The target was a cytokinin riboside 5'-monophosphate phosphoribohydrolase from Alphaproteobacteria: MKLCVFCSASEKIDQKFKDIADETGRIMAKNNIGLVFGGGKLSMMGAVASSVTANGGHATGYIPGHLNESEGGHSDIEDIHIVDTMHTRKMHMAENSDGFLVLPGGFGSMDEFFEIMTWKQLGIHHKPIIIMNAHGYWEPLLKLMDHIIAHNFARPEHKNIFDVIQTPDELMKMLSKHERFKNI

The starting design was a 70-residue minibinder: MFENMTEEEIKEYAAELFRRPKAAGVKPGEFSDIMRESWEEAEAAGKEDILMKYQVYELRKDPDFLSQLL

Backbone model:
Amino acid sequence: MKLCVFCSASEKIDQKFKDIADETGRIMAKNNIGLVFGGGKLSMMGAVASSVTANGGHATGYIPGHLNESEGGHSDIEDIHIVDTMHTRKMHMAENSDGFLVLPGGFGSMDEFFEIMTWKQLGIHHKPIIIMNAHGYWEPLLKLMDHIIAHNFARPEHKNIFDVIQTPDELMKMLSKHERFKNI
Amino acid sequence: MFENMTEEEIKEYAAELFRRPKAAGVKPGEFSDIMRESWEEAEAAGKEDILMKYQVYELRKDPDFLSQLL
């Protein structure tokens, strides 16, 4: 079983968010959940991959060639694939994962989340999507989603597209509620 | 039945799967129900990721249709 993790590569974030990435990677490795990620070495993205491999797990990365050249791919991860575009990156990440986990992040993480969410809304996939609302970070996003539904720009059942957890310790229990992960 | 389909046959299936609902003018909820049925069959055959790949290709070819569904 593999989990695609969307998170930040931003360097100037609070250490507590990098700690969330580290603990998430540790829990995934401990429970034999492989990591699929963006292939970068910086910040939370680098931290989750390093944590998975340091705890005996496997990480697979997909990085566009221009980002690999400018920012550098994760040097400690051997299973890194260079891809042509951001669209190709997201498609490879999705097709090689059994579910999606959204850690605290910026607009790139929101882009990734909203694309995978709209694919599920359309019925194109039925993989789990989990938001990690660590330290309340995604609370404004969750309120925005409620606002969109309240104004009939989305239907109430669209709230069931994703699940929310508050800490890395809740991850395995949440995954086990989904048919695809029932036997972990 | 996805068990015996090649990747190229799944690509053509995905194209037809978008073409029929688009021509009929189905509502967004009806579209997602049709896609769910195909996903369940593909998943039973281990072909769901191939199907998803080509459905995303079809989705990206027609952004006007996408905006009608969302």
């Amino acid at each position: 079983m593999k989990l695609c993790v969307f998170c930040s590569a931003s360097e100037k974030i609070d250490q507590k968010f990098k700690d969330i990435a580290d603990e998430t990677g540790r829990i995934m490795a401990k429970n034999n959940i492989g990591l699929v990620f963006g292939g970068g070495k910086l910040s939370m993205m680098g931290a989750v991959a390093s944590s998975v491999t340091a705890n005996g797990g496997h990480a697979t990365g997909y990085i566009p060639g221009h980002l690999n050249e400018s920012e550098g791919g994760h040097s400690d991860i051997e299973d890194i694939h260079i891809v042509d575009t951001m669209h190709t990156r997201k498609m490879h990440m999705a097709e090689n994962s059994d579910g999606f986990l959204v850690l605290p992040g910026g607009f790139g993480s929101m882009d990734e989340f909203f694309e995978i969410m709209t694919w599920k809304q359309l019925g194109i996939h039925h993989k789990p999507i989990i938001i990690m609302n660590a330290h309340g970070y995604w609370e404004p996003l969750l309120k925005l989603m409620d606002h969109i539904i309240a104004h009939n720009f989305a239907r109430p059942e669209h709230k069931n597209i994703f699940d929310v957890i508050q800490t890395p310790d809740e991850l395995m229990k949440m995954l086990s509620k989904h048919e695809r992960f029932k036997n972990i | 039945m996805f068990e015996n389909m090649t990747e190229e046959e799944i690509k053509e299936y995905a194209a037809e799967l978008f073409r029929r609902p688009k021509a009929a003018g189905v509502k967004p909820g009806e579209f997602s129900d049709i896609m769910r049925e195909s996903w369940e069959e593909a998943e039973a055959a281990g072909k769901e990721d191939i199907l998803m790949k080509y459905q995303v290709y079809e989705l990206r070819k027609d952004p006007d249709f996408l905006s009608q569904l969302l």

The site centred on target residues Thr118 to Lys127, where a helix ran into a loop and presented the hydrophobic side chains of Trp119, Leu122 and Ile124. The target's His87, Met91 and Ala94 extended this surface, and its Glu95, Glu115, Lys127 and Arg180 supplied charges. The binder met the site mainly with its second and third helices. Nothing was tested in the laboratory; all structures and effects on binding were computed. Each mutant was built on and compared with the current lead, initially the starting design.

The first mutant combined Trp39Leu and Glu48Gln. Binder Trp39, in helix 2, had lain along the target loop from Ile124 to Lys127, and Glu48, in helix 3, had formed a salt bridge with target Arg180. The pair was predicted to destabilize the complex. Leucine reached only His125 and His126 of the loop, and glutamine found no lasting partner. Reduced loop coverage and the lost charge pair were both plausible causes.

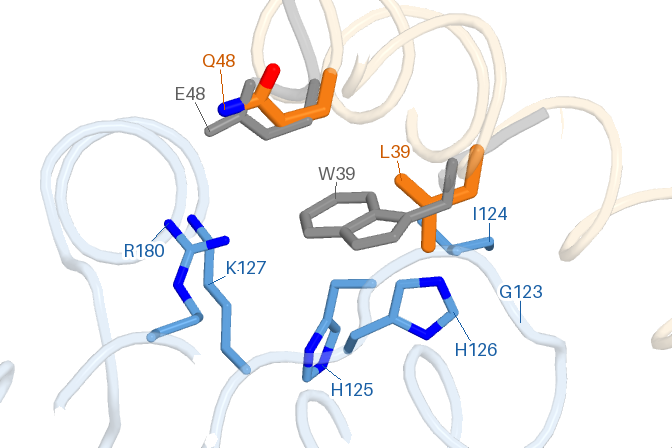
Trp39Leu and Glu48Gln beside target Gly123 to Lys127 and Arg180, with old side chains in gray, new ones in orange and target residues in blue. Throughout, dashed lines are the polar contacts of just the one model drawn; the description keeps to bonds found in a majority of the models.

Arg36Tyr and Lys53Leu replaced a helix 2 arginine that hydrogen-bonded to target His126 and a helix 3 lysine that grazed target Met91 and Glu95. The predicted effect was strongly negative. The mutant could not be placed reliably on the target, so no contacts were available to explain the result or separate the swaps.

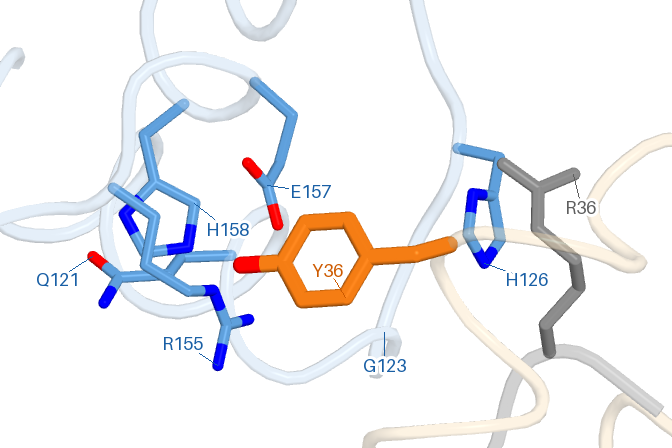
Arg36Tyr, superimposed on the current lead's pose, near target Gln121, Gly123 and His126.

Phe31His and Met35Tyr altered helix 2, where both original residues rested on target Leu122 and the methionine also met Gly123. This mutant was predicted to destabilize the complex. Histidine made no persistent contact, and tyrosine touched only target Gly123. The loss of nonpolar cover over Leu122 may have been responsible, although neither swap was tested alone.

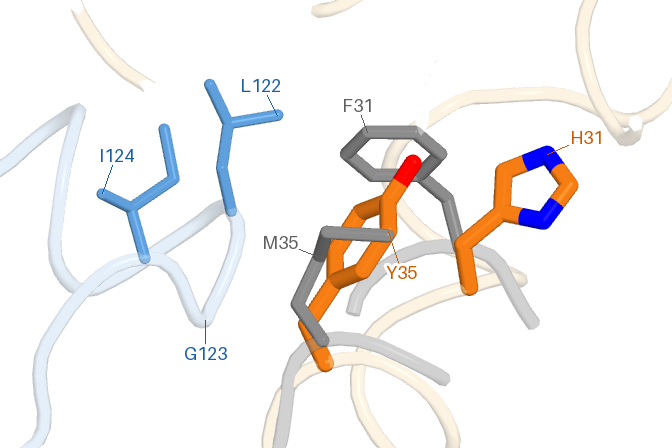
Phe31His and Met35Tyr with target Leu122, Gly123 and Ile124.

In helix 3, Leu59Lys was paired with Arg60Met. The leucine had leaned on target Leu122, while the arginine had hydrogen-bonded to target His87 and formed a salt bridge with Glu115. A large destabilization was predicted, and no dependable binding mode emerged. Placing a charge against a hydrophobic surface and removing a charge pair could each have contributed.

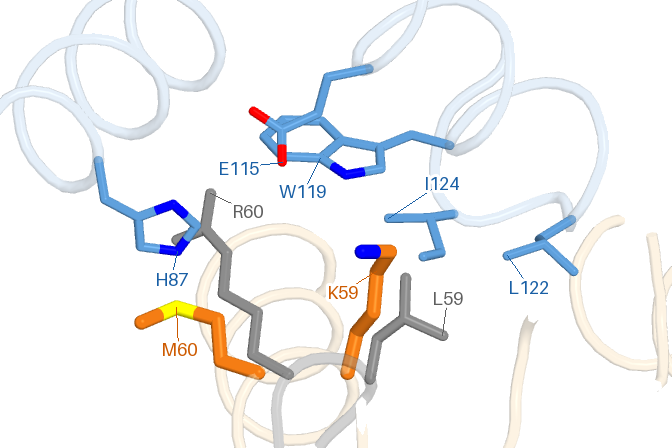
Leu59Lys and Arg60Met with target His87, Glu115, Trp119, Leu122 and Ile124.

The single swap Val56Phe changed a helix 3 residue seated against target Met91 and Trp119. It was predicted to destabilize the complex severely. The binder's position became uncertain, probably because a space suited to valine could not accommodate a phenyl ring.

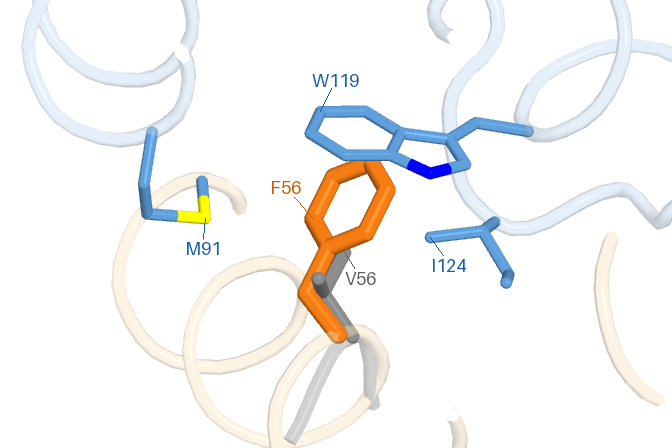
Val56Phe, overlaid on the current lead's pose, with target Met91, Trp119 and Ile124.

Lys53Asn and Leu59Phe revisited the lysine that skimmed target Met91 and Glu95 and the leucine on target Leu122. The predicted effect was negative. Asparagine settled against Met91 and phenylalanine reached both Leu122 and Ile124 of the target. However, binder Phe31 and Ser32 left Leu122, and binder Arg36 lost its hydrogen bond to target His126. The larger ring may have gained local contact at the expense of helix 2.

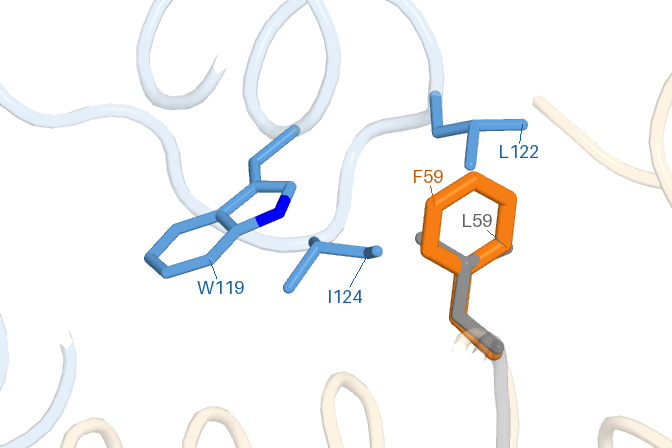
Leu59Phe beside target Trp119, Leu122 and Ile124.

Phe31Asp and Ser32Asn replaced neighbouring binder residues that both touched target Leu122. The predicted effect was essentially neutral, and the current lead was kept. Aspartate had no stable partner, and asparagine only brushed target Gln121. Elsewhere, binder Phe18 and Leu69 gained contacts and Gln55 hydrogen-bonded to the backbone of target Ile124, while binder Trp39 and Leu70 gave up some packing. These shifts may have offset one another, and the ring at position 31 appeared dispensable in this setting.

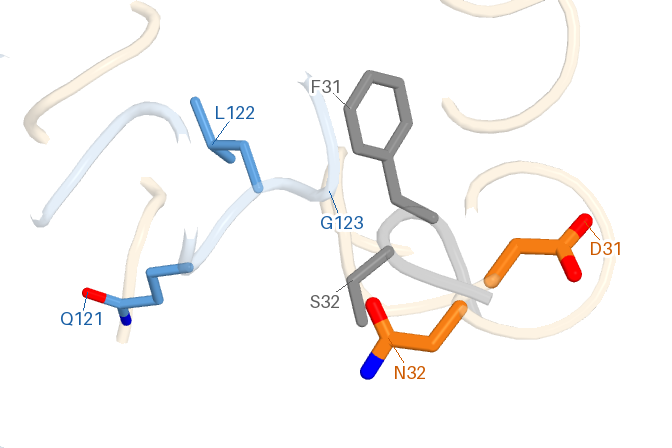
Phe31Asp and Ser32Asn with target Gln121, Leu122 and Gly123.

Another mutant joined Phe31Ile, at the contact with target Leu122, to Arg60Ile, at the contacts with target His87 and Glu115. It was predicted to destabilize the complex greatly and yielded no trustworthy placement. Since the binder had just tolerated losing Phe31, removal of the arginine was the likelier cause, though this remained an inference.

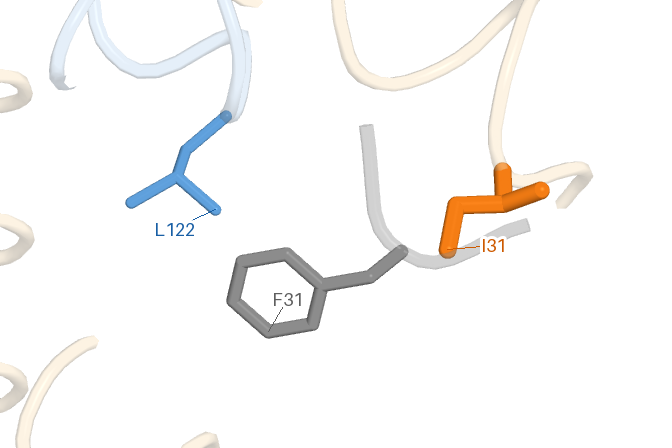
Phe31Ile, superimposed on the current lead's pose, beside target Leu122.

Glu43Tyr exchanged a helix 2 glutamate that formed a salt bridge with target Arg180. The predicted effect was negative. Tyrosine scarcely reached the arginine, and binder Trp39 lost contact with target Ile124, His125 and Lys127. The charge pair therefore seemed to help hold the nearby tryptophan against the loop.

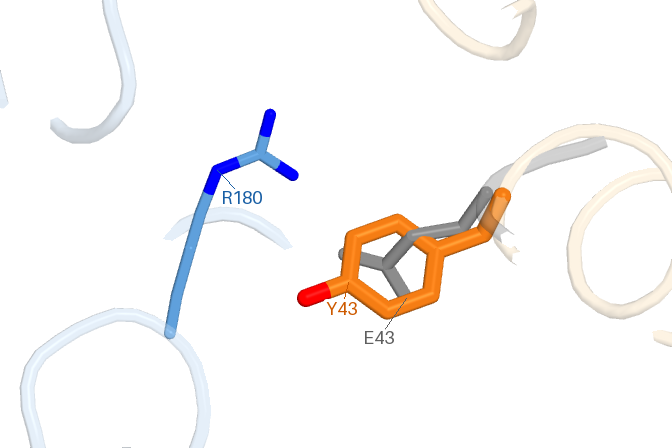
Glu43Tyr with target Arg180.

Ser32Tyr was combined with Asp49Asn. The serine had touched target Leu122, and the aspartate, in helix 3, had lain against target Glu95 while pairing with Lys127. This mutant was predicted to stabilize the complex and became the current lead. Tyrosine spread across target Gln121, Leu122, Gly123 and His126, and asparagine hydrogen-bonded to target Lys127 and the Glu95 backbone. Binder Met35 also reached target Ile124, although binder Arg36 lost its hydrogen bond and Arg60 came near the like charge of target Lys90. Either broader loop coverage or removal of an acid beside Glu95 could have explained the gain.

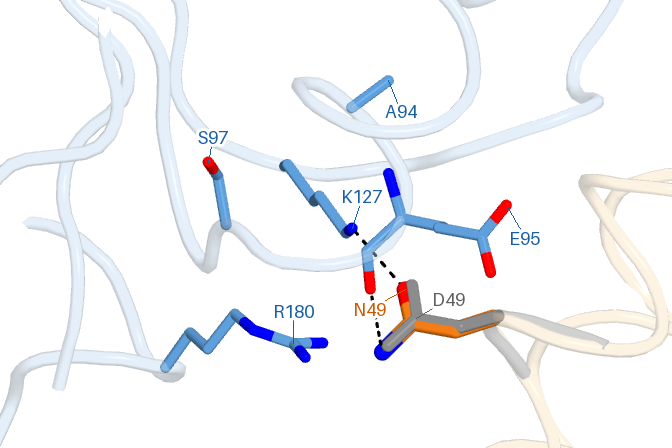
Asp49Asn with target Ala94, Glu95, Ser97, Lys127 and Arg180.

On this background, Glu48Ala and Leu66Tyr replaced a salt-bridge partner of target Arg180 and a helix 4 leucine in marginal contact with target Leu122. The pair was predicted to destabilize the complex. Tyrosine lay against Leu122 and hydrogen-bonded to target Thr118, but alanine made no lasting contact and binder Phe31 came off Leu122. The new interactions apparently did not repay the losses.

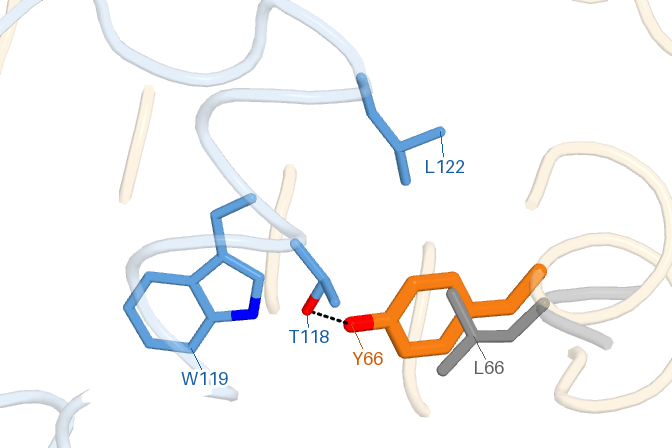
Leu66Tyr with target Thr118, Trp119 and Leu122.

Pro21Val changed a helix 1 residue that had no regular contact with the target. The predicted effect was positive, and the swap joined Ser32Tyr and Asp49Asn in the current lead. Valine also stayed clear of the target, so contacts did not explain the gain. Proline lacks the amide hydrogen used in helical hydrogen bonding, and replacing it may have steadied the binder's fold.

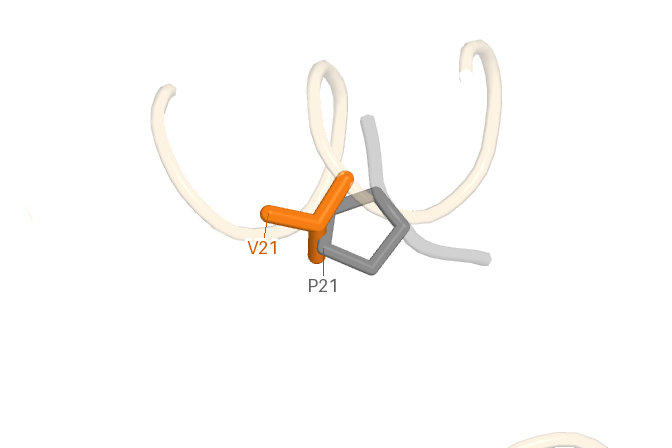
Pro21Val in the binder, with no target residue near enough to be drawn.

Arg60Leu replaced the arginine that, in the current lead, rested on target His87 and paired with Glu115. The swap was predicted to destabilize the complex. Leucine engaged neither residue consistently. In agreement with the double mutants carrying methionine or isoleucine here, this suggested that a nonpolar side chain could not substitute for arginine's reach and charge.

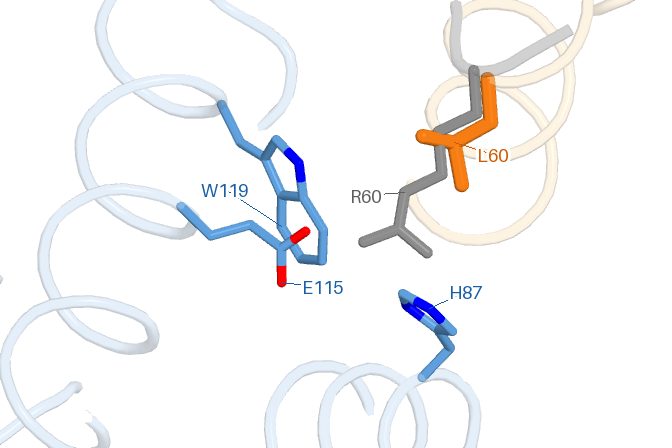
Arg60Leu with target His87, Glu115 and Trp119.

Asn49Asp restored the original residue where asparagine had hydrogen-bonded to target Lys127 and the Glu95 backbone. Predicted stability was about unchanged, and the current lead kept asparagine. Aspartate still lay against Glu95 and recovered the salt bridge with Lys127. The two arrangements seemed comparable, which pointed to Ser32Tyr as the main source of the earlier double mutant's gain.

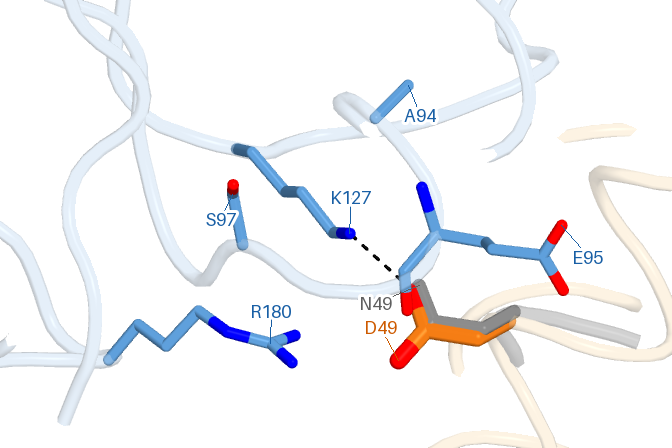
Asn49Asp with target Ala94, Glu95, Ser97, Lys127 and Arg180.

Phe31Glu and Glu48Tyr exchanged the ring on target Leu122 and an acid paired with target Arg180. The predicted effect was strongly negative, and the binder took up no well-defined position. An acid had been tolerated at position 31 in another background, which cast more suspicion on Glu48Tyr without isolating it.

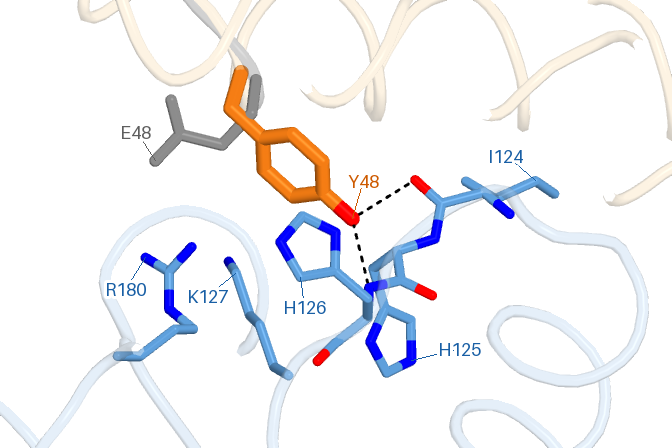
Glu48Tyr with target Ile124 to Lys127 and Arg180.

Arg36Leu and Trp39Asp both lay in helix 2, where the arginine touched target His126 and the tryptophan spanned target Ile124 to Lys127. Together they were predicted to destabilize the complex markedly. Leucine kept the His126 contact, and aspartate hydrogen-bonded to that histidine while touching Ile124 and His125. It did not reach Lys127, however, and binder Tyr32 parted from target His126. As with leucine at position 39, a smaller side chain probably could not replace the broad indole surface.

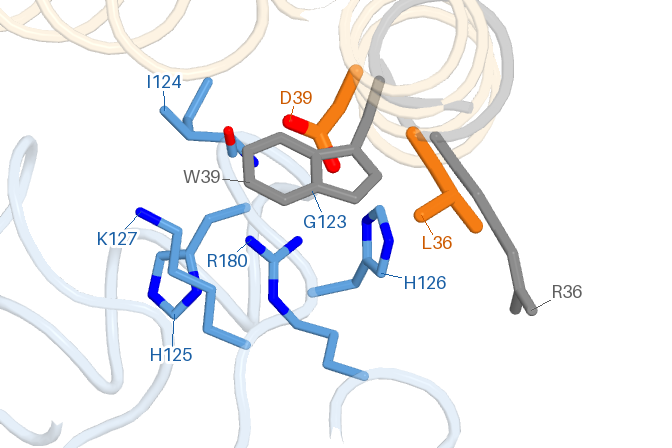
Arg36Leu and Trp39Asp with target Gly123 to Lys127 and Arg180.

Glu48Asp shortened a binder acid paired with target Arg180 by one methylene group. A large destabilization was predicted. Aspartate retained the salt bridge, so the contacts did not account for the result, particularly as mutants carrying glutamine or alanine here had lost the bridge at a smaller cost. Aspartate's low helix propensity or a strained pairing geometry might have contributed.

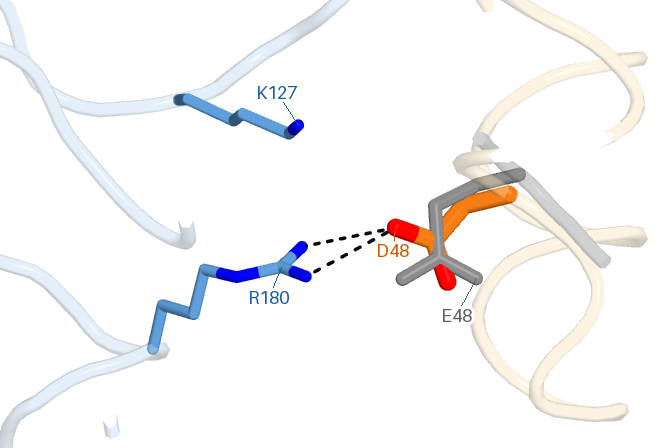
Glu48Asp with target Lys127 and Arg180.

Glu48Arg reversed the charge of the same partner of target Arg180. The predicted effect was strongly negative. No reliable arrangement of the complex was obtained, and repulsion between the two arginines was a reasonable explanation.

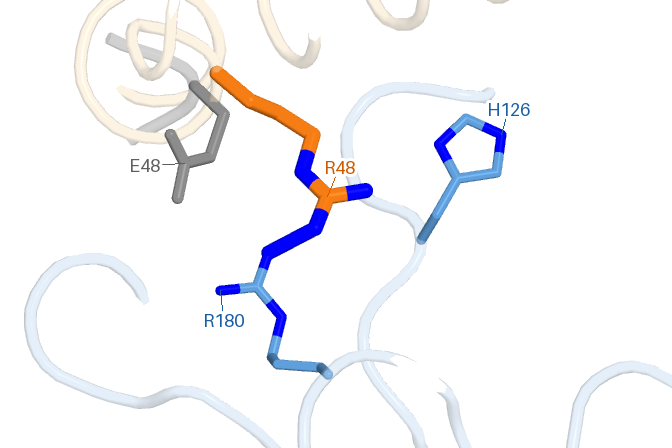
Glu48Arg with target His126 and Arg180.

The best design overall carried Pro21Val, Ser32Tyr and Asp49Asn. Its interface was modelled with confidence, and its complex was predicted to be far more stable than that of the starting design.

Its sequence was: MFENMTEEEIKEYAAELFRRVKAAGVKPGEFYDIMRESWEEAEAAGKENILMKYQVYELRKDPDFLSQLL

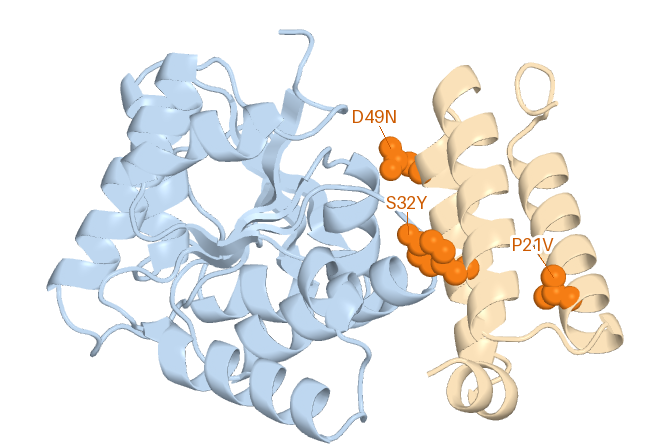
The final complex, with the target in pale blue, the binder in pale orange and side chains that differ from the start as orange spheres.

Taken together, the predictions favored a binder that covered the target's Gln121 to Lys127 segment with large aromatic side chains, tyrosine at position 32 and tryptophan at 39. Beside these, they favored a compact valine at 56 against target Met91 and Trp119, and retention of binder Met35 and Leu59 over target Leu122 to Ile124. Binder Met52, Gln55, Leu69 and Leu70 also lined the interface but were never varied. The preferred charges complemented the target's: arginine at 60 for target Glu115, and glutamate at 43 and 48 for target Arg180, with aspartate no substitute at 48. Binder position 49 accepted asparagine or aspartate, position 31 could lose its ring in one setting, and valine was preferred to proline at 21, outside the interface. The predictions disfavored an aromatic ring at 56, nonpolar residues at 60 and every replacement tried for either glutamate. On the weaker evidence of paired swaps, they also disfavored small residues at 39, lysine or phenylalanine at 59, and replacing binder Arg36.